Side-chain replacements in an antibody against an iron-molybdenum cofactor biosynthesis domain

Target sequence: MRIAVASQNFRTVTPHAGKTRRFLIFEVATGAPAREAGRLDLPKELSIHEFRGEGPHPLDEVEAVIAGSAGEGFVRRMAARGIRAVATAETDPAEAAAALAAGRLRPAAPHDHDDEDGCCH

Starting antibody Fv: VH: EVQLVESGAEVKKPGSSVKVSCKASGGTFRGYAISWVRQAPGQGLEWMGRIRPIFGTTRYAQKFQGRVTITADESTSTAYMELSSLRSEDTAVYYCARTPSPAYGDAMAYWGQGTTVTVSS VL: QSALTQPASVSGSLGQSVTISCTGTSSDDWEYYIVSWYQQHPGKAPNLMIYDSNRASGVSNRFSGSKSGNTASLTISGLQAEDEADYYCSSPDIILGIVFGGGTKLTVL

Predicted complex (target, then binder):
């Protein structure tokens, strides 16, 4: 199973799932640690905020996208493509991916209302 | 409109393997996803797995992990499902189903006619 | 087996409406997934009727889908004899992949 984690620096989970262009891609098997399988550094026009096409998108290879925050609009756009969007307080991308696959991912801090929200302050 | 035509019925012995083909006609094969779904006599639908040919990625239901292999050959517009170590409880109708674009999410819009596989001594 | 619960059977009279329920039994994220509905006549392949709130191509406007909380619903208005079939809901699940409900047999009286 493949899981994308929004990560501007490729080391920590970042917020703003809809505007984020950089993702770590993890391969996760049941009961195993997450393994980094790739990275995405999307052109600006391919960020989910900018992308309006109905054709394939680089994120379509994953079952889920994890970020520090994700607005309702981003969540709905991902769900329409069959991708679960999840916000988390976890800061380690590999741990976030493994925890999601195990059904134990820590939720984001209680905060909402913005597609591009930087709620982690 | 794309039609999916599956290979003919098969009778197999326990411990053997079966490989069912699914050929797309009247369109491009590269649709978003090809799934395999089986139905045992008098039972419901059971998803086995999926291939996304554009990404070359597969996902298998945990129940079939290690026994199922799903592949696609774009040059012949054909997907394949191979199930190994057959048991009598693998007796079922095996369907291929196509998700034509990301706009469908995971919904399976086009179905093959089904391939009956009988596993008996 | 299935994380989706459907009634085993429902019935309705010609010209009436029926609703078939599909209840998720797993995580709080159910509300974000697209639910799809399939019709299957005896001896035939399943046929996509509804994905999310959209009707599949060629499907009568007598069929509609909705979702509220942890329950998705397929509503068939103006029941006709040919609506007698098995109906399955389906959704993605991050752990299980794609799951189907156990199916509902619709009998038209």

The target is a dinitrogenase iron-molybdenum cofactor biosynthesis domain-containing protein from Pseudomonadota. The site includes an acidic stretch (Asp60, Glu61 and Glu63) following Pro56, a nonpolar helical patch (Val75, Ala79 and Ala80), and strands bearing Met1, Arg2 and Arg84. All structures and binding effects described here are computed predictions, not laboratory measurements.

Antibody residues are marked HC (heavy chain) or LC (light chain) and numbered sequentially along each chain; unmarked residues belong to the target. Each mutant is built on and compared with the working design, the best so far.

1. What happens on changing HC Arg52 to Lys? In CDR-H2, the arginine hydrogen-bonds to the Asp60 backbone and forms a salt bridge with Glu63. The modelled interaction gets much stronger, and this mutant becomes the working design. Lysine keeps the backbone bond but gives up the salt bridge, while HC Thr57 now meets Arg2 and LC Ile94 reaches Leu100. The slimmer cation may let neighbouring loops settle closer to the target.

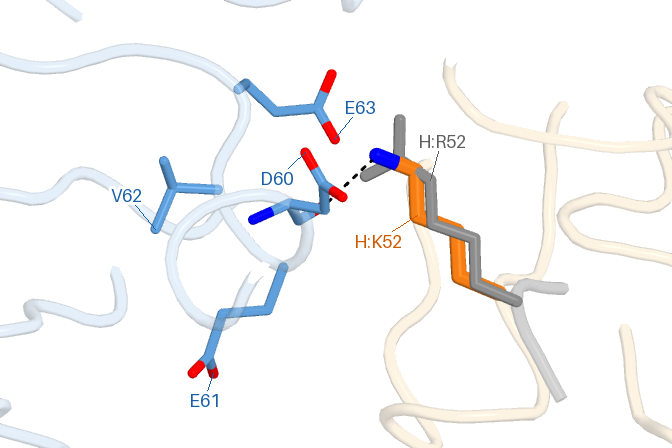
HC Arg52 to Lys beside Asp60 and Glu63, with the old side chain gray, the new one orange and target residues blue. Throughout, dashed lines are the polar contacts of just the one model drawn; the description keeps to bonds found in a majority of the models.

2. How does the design respond to LC Ile34 to Lys? This CDR-L1 isoleucine rests against Ala80. The replacement is predicted to be harmful and is not kept. Lysine still touches Ala80 and adds a hydrogen bond to its backbone, but that probably does not repay the cost of placing a charge against a nonpolar patch.

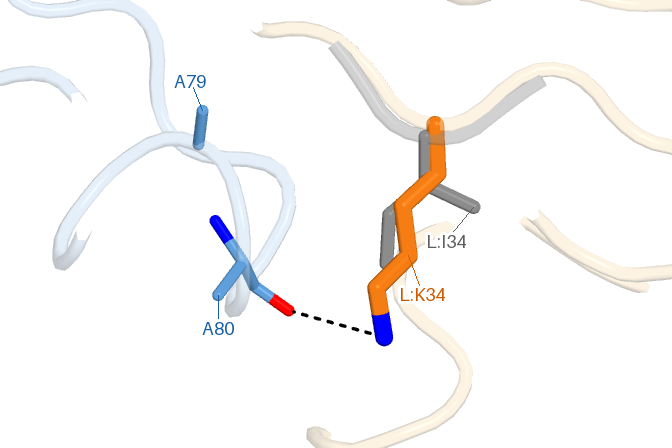
LC Ile34 to Lys, with Ala79 and Ala80.

3. What comes of combining HC Gly31 to Asp, HC Pro100 to Tyr, LC Pro92 to Gly and LC Ile95 to Leu? LC Ile95 grazes the stretch from Leu100 through Gly103, and the others make no lasting target contact. The set is predicted to be helpful, and all four replacements enter the working design. HC Asp31 now lies against Pro56, and LC Leu95 against Gly103. HC Phe55 gains Pro58, and HC Ala103 meets Glu54 with a hydrogen bond between their backbones, although HC Pro102 leaves Asp60. Removing the prolines may let the CDR3 loops adjust, but no single replacement can be credited.

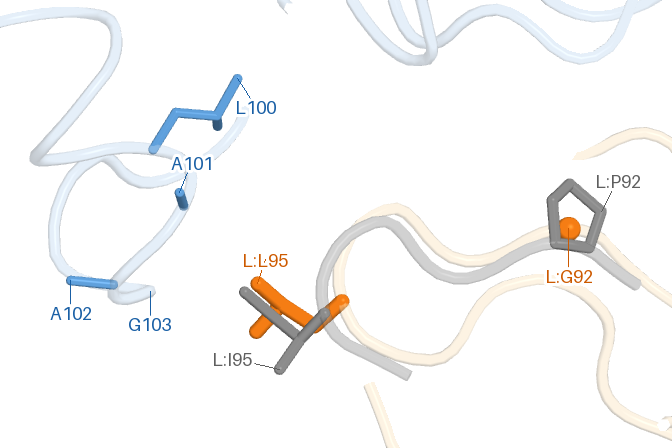
LC Ile95 to Leu and LC Pro92 to Gly, with target residues Leu100 through Gly103.

4. What follows from HC Lys52 to Arg, HC Phe55 to Leu, HC Gly105 to Trp and LC Asp29 to Met? The lysine bonds to the Asp60 backbone, the phenylalanine covers Pro58, Asp60 and Glu61, and the glycine shares a backbone hydrogen bond with Ala80. LC Asp29 has no regular partner at this stage. The modelled interaction gets much weaker, so the mutant is dropped. It cannot be placed reliably on the target, leaving its contacts unknown. Tryptophan may crowd the close approach to Ala80, though the other replacements could matter as much.

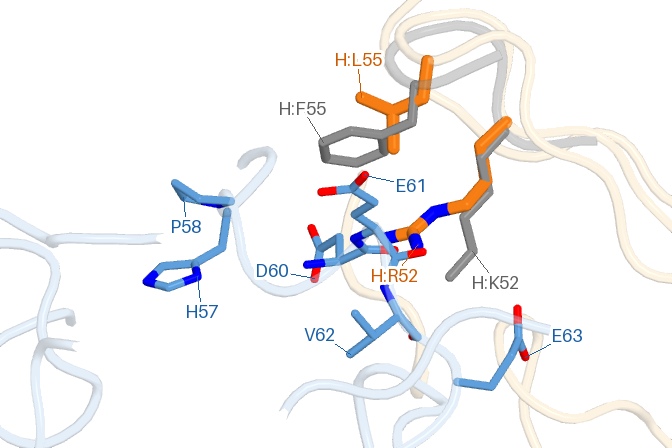
HC Phe55 to Leu and HC Lys52 to Arg, overlaid on the working design's pose near Pro58, Asp60, Glu61 and Glu63.

5. What does LC Ile34 to Met do? In the working design, the isoleucine touches Ala79 and Ala80. Predicted binding is about the same, and isoleucine stays. Methionine contacts only Ala80. Set beside the lysine result, this suggests that nonpolar character matters more here than exact shape.

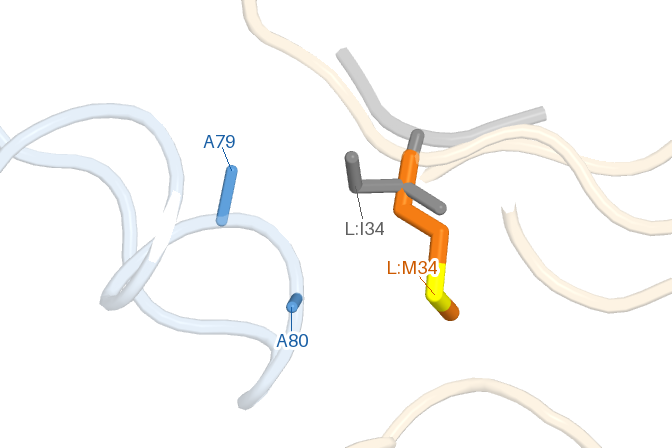
LC Ile34 to Met, next to Ala79 and Ala80.

6. How does HC Thr57 to Glu fare? The threonine, in CDR-H2, sits against Arg2. This replacement is predicted to be very harmful and is discarded. No dependable binding arrangement emerges, so contacts cannot explain the loss. Although glutamate could in principle pair with Arg2, repulsion from nearby Glu61 and Glu63 may dominate, or the longer side chain may not fit.

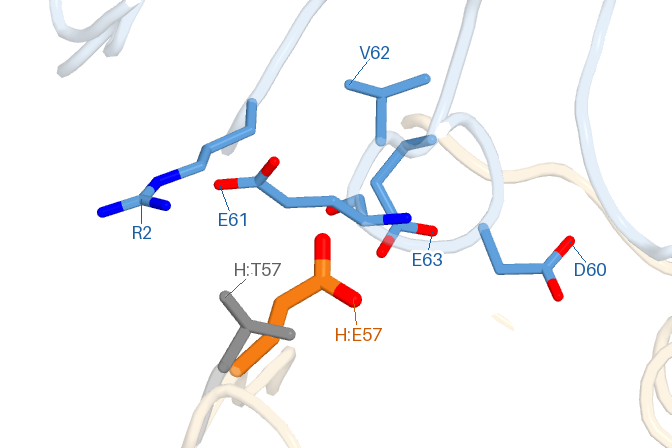
HC Thr57 to Glu, overlaid on the working design's pose with Arg2, Glu61 and Glu63.

7. What is the effect of HC Asp31 to Asn, HC Lys52 to Arg, HC Met108 to Leu and LC Ile94 to Val? The aspartate touches Pro56, the lysine bonds to the Asp60 backbone, and the isoleucine nestles against Ala64, Arg84 and Leu100. The methionine has no persistent target contact. Conservative as each replacement looks, the modelled interaction becomes far weaker, and none is kept. The mutant's position on the target is uncertain. Arginine at HC 52 is a reasonable suspect given mutant 1, and the shorter valine may also lose packing.

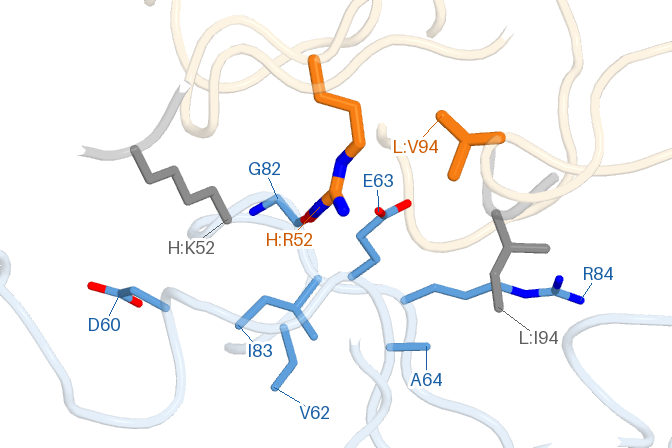
LC Ile94 to Val and HC Lys52 to Arg, with Asp60, Glu63, Ala64 and Arg84.

8. Where do HC Arg50 to Lys, HC Lys52 to Asn, HC Pro102 to Ser and HC Asp106 to Ile lead? The arginine forms a salt bridge with Glu63, and the lysine bonds to the Asp60 backbone. The proline lies on Gly55 and Pro56, while the aspartate skims Ala80 and Gly82. The combination is predicted to be severely harmful, and the working design stands. No trustworthy complex is obtained. Disturbing both cations facing the acidic stretch is a plausible cause, but it cannot be separated from the CDR-H3 changes.

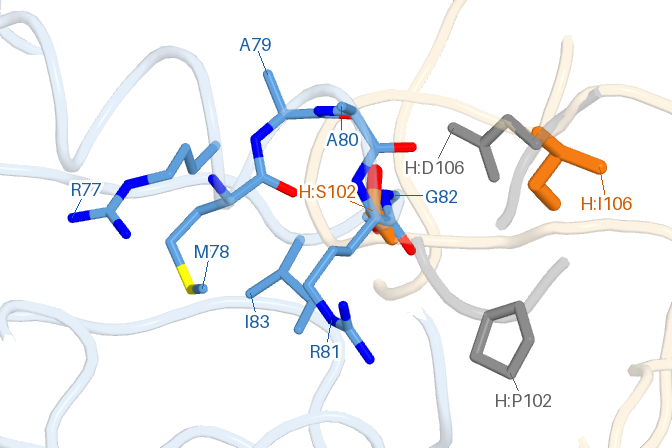
HC Pro102 to Ser and HC Asp106 to Ile, overlaid on the working design's pose with target residues Arg77 through Ile83.

9. What about HC Arg59 to Thr, HC Ala103 to Thr, LC Asp52 to Ala and LC Leu95 to Ile? The arginine lies along Glu63 in a salt bridge, and the alanine makes backbone hydrogen bonds with Glu54 and Arg81. The leucine touches Gly103, and the aspartate has no stable target contact. A much weaker modelled interaction rules this mutant out. HC Thr59 hydrogen-bonds to Glu63 without pairing charges, HC Thr103 touches Arg81 but loses the backbone bonds, and LC Ile95 only brushes Leu100 and Gly103. The antibody shifts, taking HC Tyr104, HC Gly105 and LC Ile34 off Ala80. The loss probably reflects this broad loosening, whichever replacement starts it.

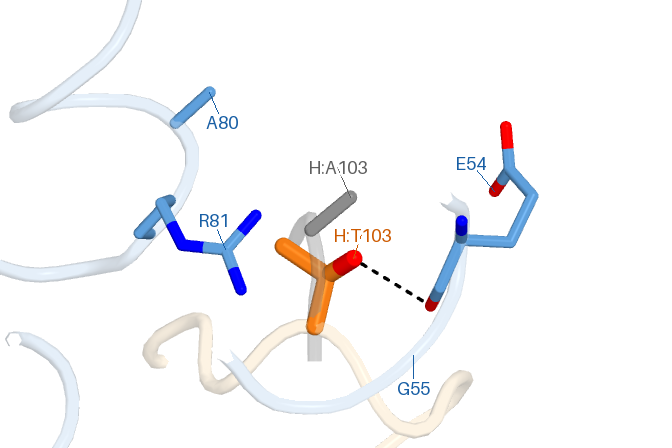
HC Ala103 to Thr, with Glu54, Gly55, Ala80 and Arg81.

10. How do HC Tyr100 to Leu, HC Ala103 to Glu, LC Trp30 to Ile and LC Ile98 to Thr act together? Only the alanine engages the target consistently, touching Glu54 and bonding to its backbone and that of Arg81. The set is predicted to be harmless but offers no clear gain and is not adopted. HC Glu103 keeps the Arg81 bond and bonds to the Gly55 backbone in place of Glu54. LC Asp28 gains a salt bridge with Arg84, while LC Tyr32 leaves Val75. These exchanges may roughly cancel.

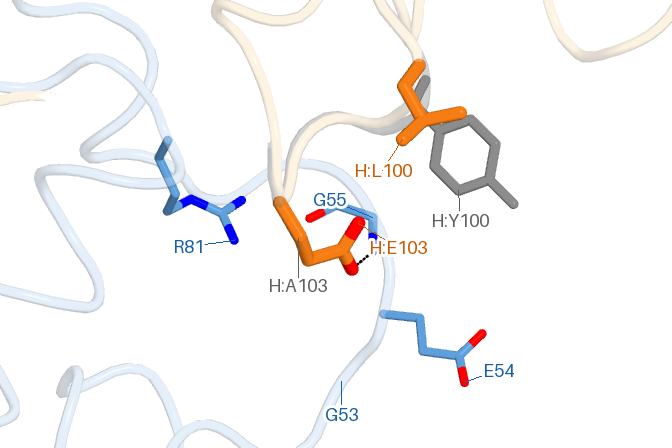
HC Ala103 to Glu and HC Tyr100 to Leu, with Glu54, Gly55 and Arg81.

11. What results from LC Asp28 to Pro? In the working design, this CDR-L1 aspartate has no sustained contact with the target. The modelled interaction is essentially unchanged, and aspartate is retained. Proline finds no partner either, although HC Asp106 picks up a salt bridge with Arg84. The position seems peripheral enough to accept a more rigid residue.

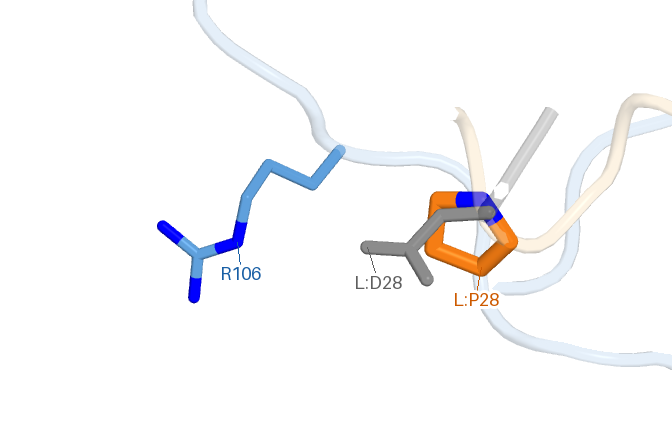
LC Asp28 to Pro, shown with target Arg106.

12. What happens with HC Asp31 to Tyr, HC Phe55 to Asn, LC Glu31 to Met and LC Tyr33 to Asp? The aspartate touches Pro56, the phenylalanine spans Pro58, Asp60 and Glu61, and the tyrosine leans on Arg84. The glutamate has no settled contact. The modelled interaction weakens sharply, and the mutant is set aside. HC Tyr31 still meets Pro56 and HC Asn55 hydrogen-bonds to Glu61, but LC Met31 and LC Asp33 hardly reach Arg84 and Ala79, respectively. HC Lys52 gains bonds to Glu63 and the Val62 backbone, yet HC Ile54 loses Pro56, HC Thr57 loses Arg2 and LC Tyr32 loses Val75. The new polar bonds apparently cannot make up for the lost packing.

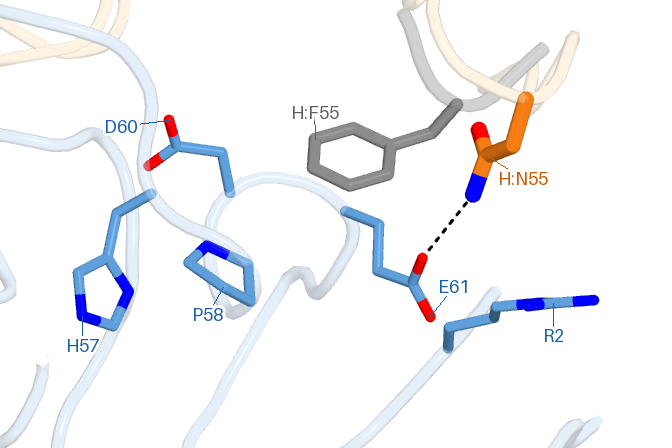
HC Phe55 to Asn, with Pro58, Asp60 and Glu61.

13. How does LC Tyr33 to Trp compare? The tyrosine ring lies against Arg84. Predicted binding holds roughly level, and the working design keeps tyrosine. Tryptophan makes no lasting target contact, which suggests that this particular contact with Arg84 is dispensable.

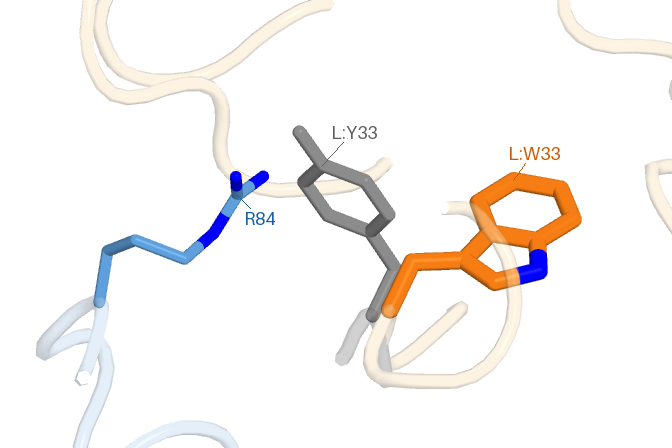
LC Tyr33 to Trp, with Arg84.

14. What does LC Ile94 to Trp bring? This CDR-L3 isoleucine contacts Ala64, Arg84 and Leu100. The replacement is predicted to be harmless, with no clear benefit, and is not carried forward. Tryptophan keeps those partners and adds Met1, while LC Tyr33 loses Arg84. There appears to be room for a larger nonpolar group, with the gain perhaps offset nearby.

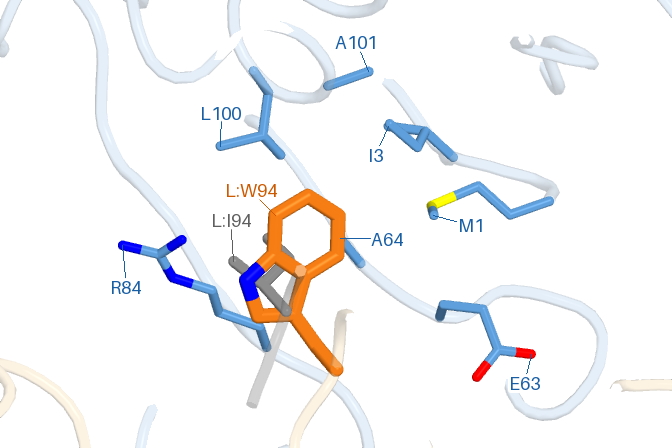
LC Ile94 to Trp, with Met1, Ala64, Arg84 and Leu100.

The best design overall is mutant 3, whose modelled interaction is much stronger than that of the starting antibody and whose interface is predicted with confidence. It carries HC Gly31 to Asp, HC Arg52 to Lys, HC Pro100 to Tyr, LC Pro92 to Gly and LC Ile95 to Leu.

Its sequence: VH: EVQLVESGAEVKKPGSSVKVSCKASGGTFRDYAISWVRQAPGQGLEWMGRIKPIFGTTRYAQKFQGRVTITADESTSTAYMELSSLRSEDTAVYYCARTYSPAYGDAMAYWGQGTTVTVSS VL: QSALTQPASVSGSLGQSVTISCTGTSSDDWEYYIVSWYQQHPGKAPNLMIYDSNRASGVSNRFSGSKSGNTASLTISGLQAEDEADYYCSSGDILLGIVFGGGTKLTVL

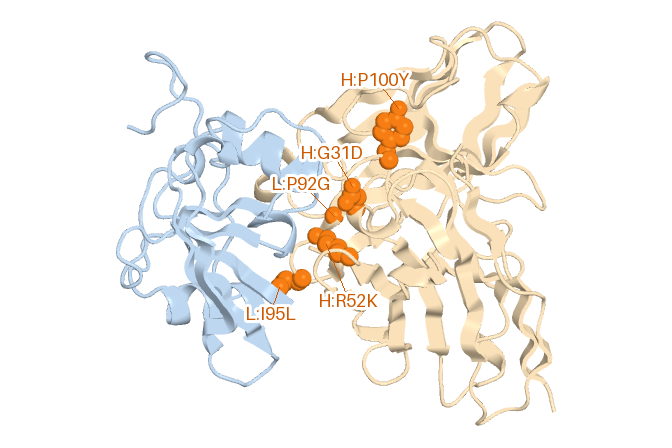
The whole final complex, with the target pale blue, the antibody pale orange and side chains that differ from the start as orange spheres.

At the target's acidic stretch, the predictions favor a positively charged CDR-H2, with HC Arg50 and HC Arg59 paired to Glu63 and HC Lys52 bonded to the Asp60 backbone. Lysine over arginine at HC 52 is the only predicted gain traced to a single replacement. Around these charges, HC Ile54 covers Pro56, HC Phe55 lays its ring across Pro58, Asp60 and Glu61, and the small, neutral HC Thr57 meets Arg2.

Elsewhere, the predictions favor a CDR-H3 that comes close enough for backbone bonds from HC Ala103 to Arg81 and from HC Gly105 to Ala80. Nonpolar light-chain residues complete the interface: isoleucine or methionine at LC 34 against Ala80, and isoleucine or tryptophan at LC 94 against Ala64 and Leu100. LC 28 accepts proline, and LC 33 accepts tryptophan.

The clearest things to avoid, by prediction, are arginine at HC 52, glutamate at HC 57 and lysine at LC 34. Removing the HC Phe55 ring, altering the arginines facing Glu63 and adding bulk at HC 105 also look risky, though those warnings rest on mutants with several replacements.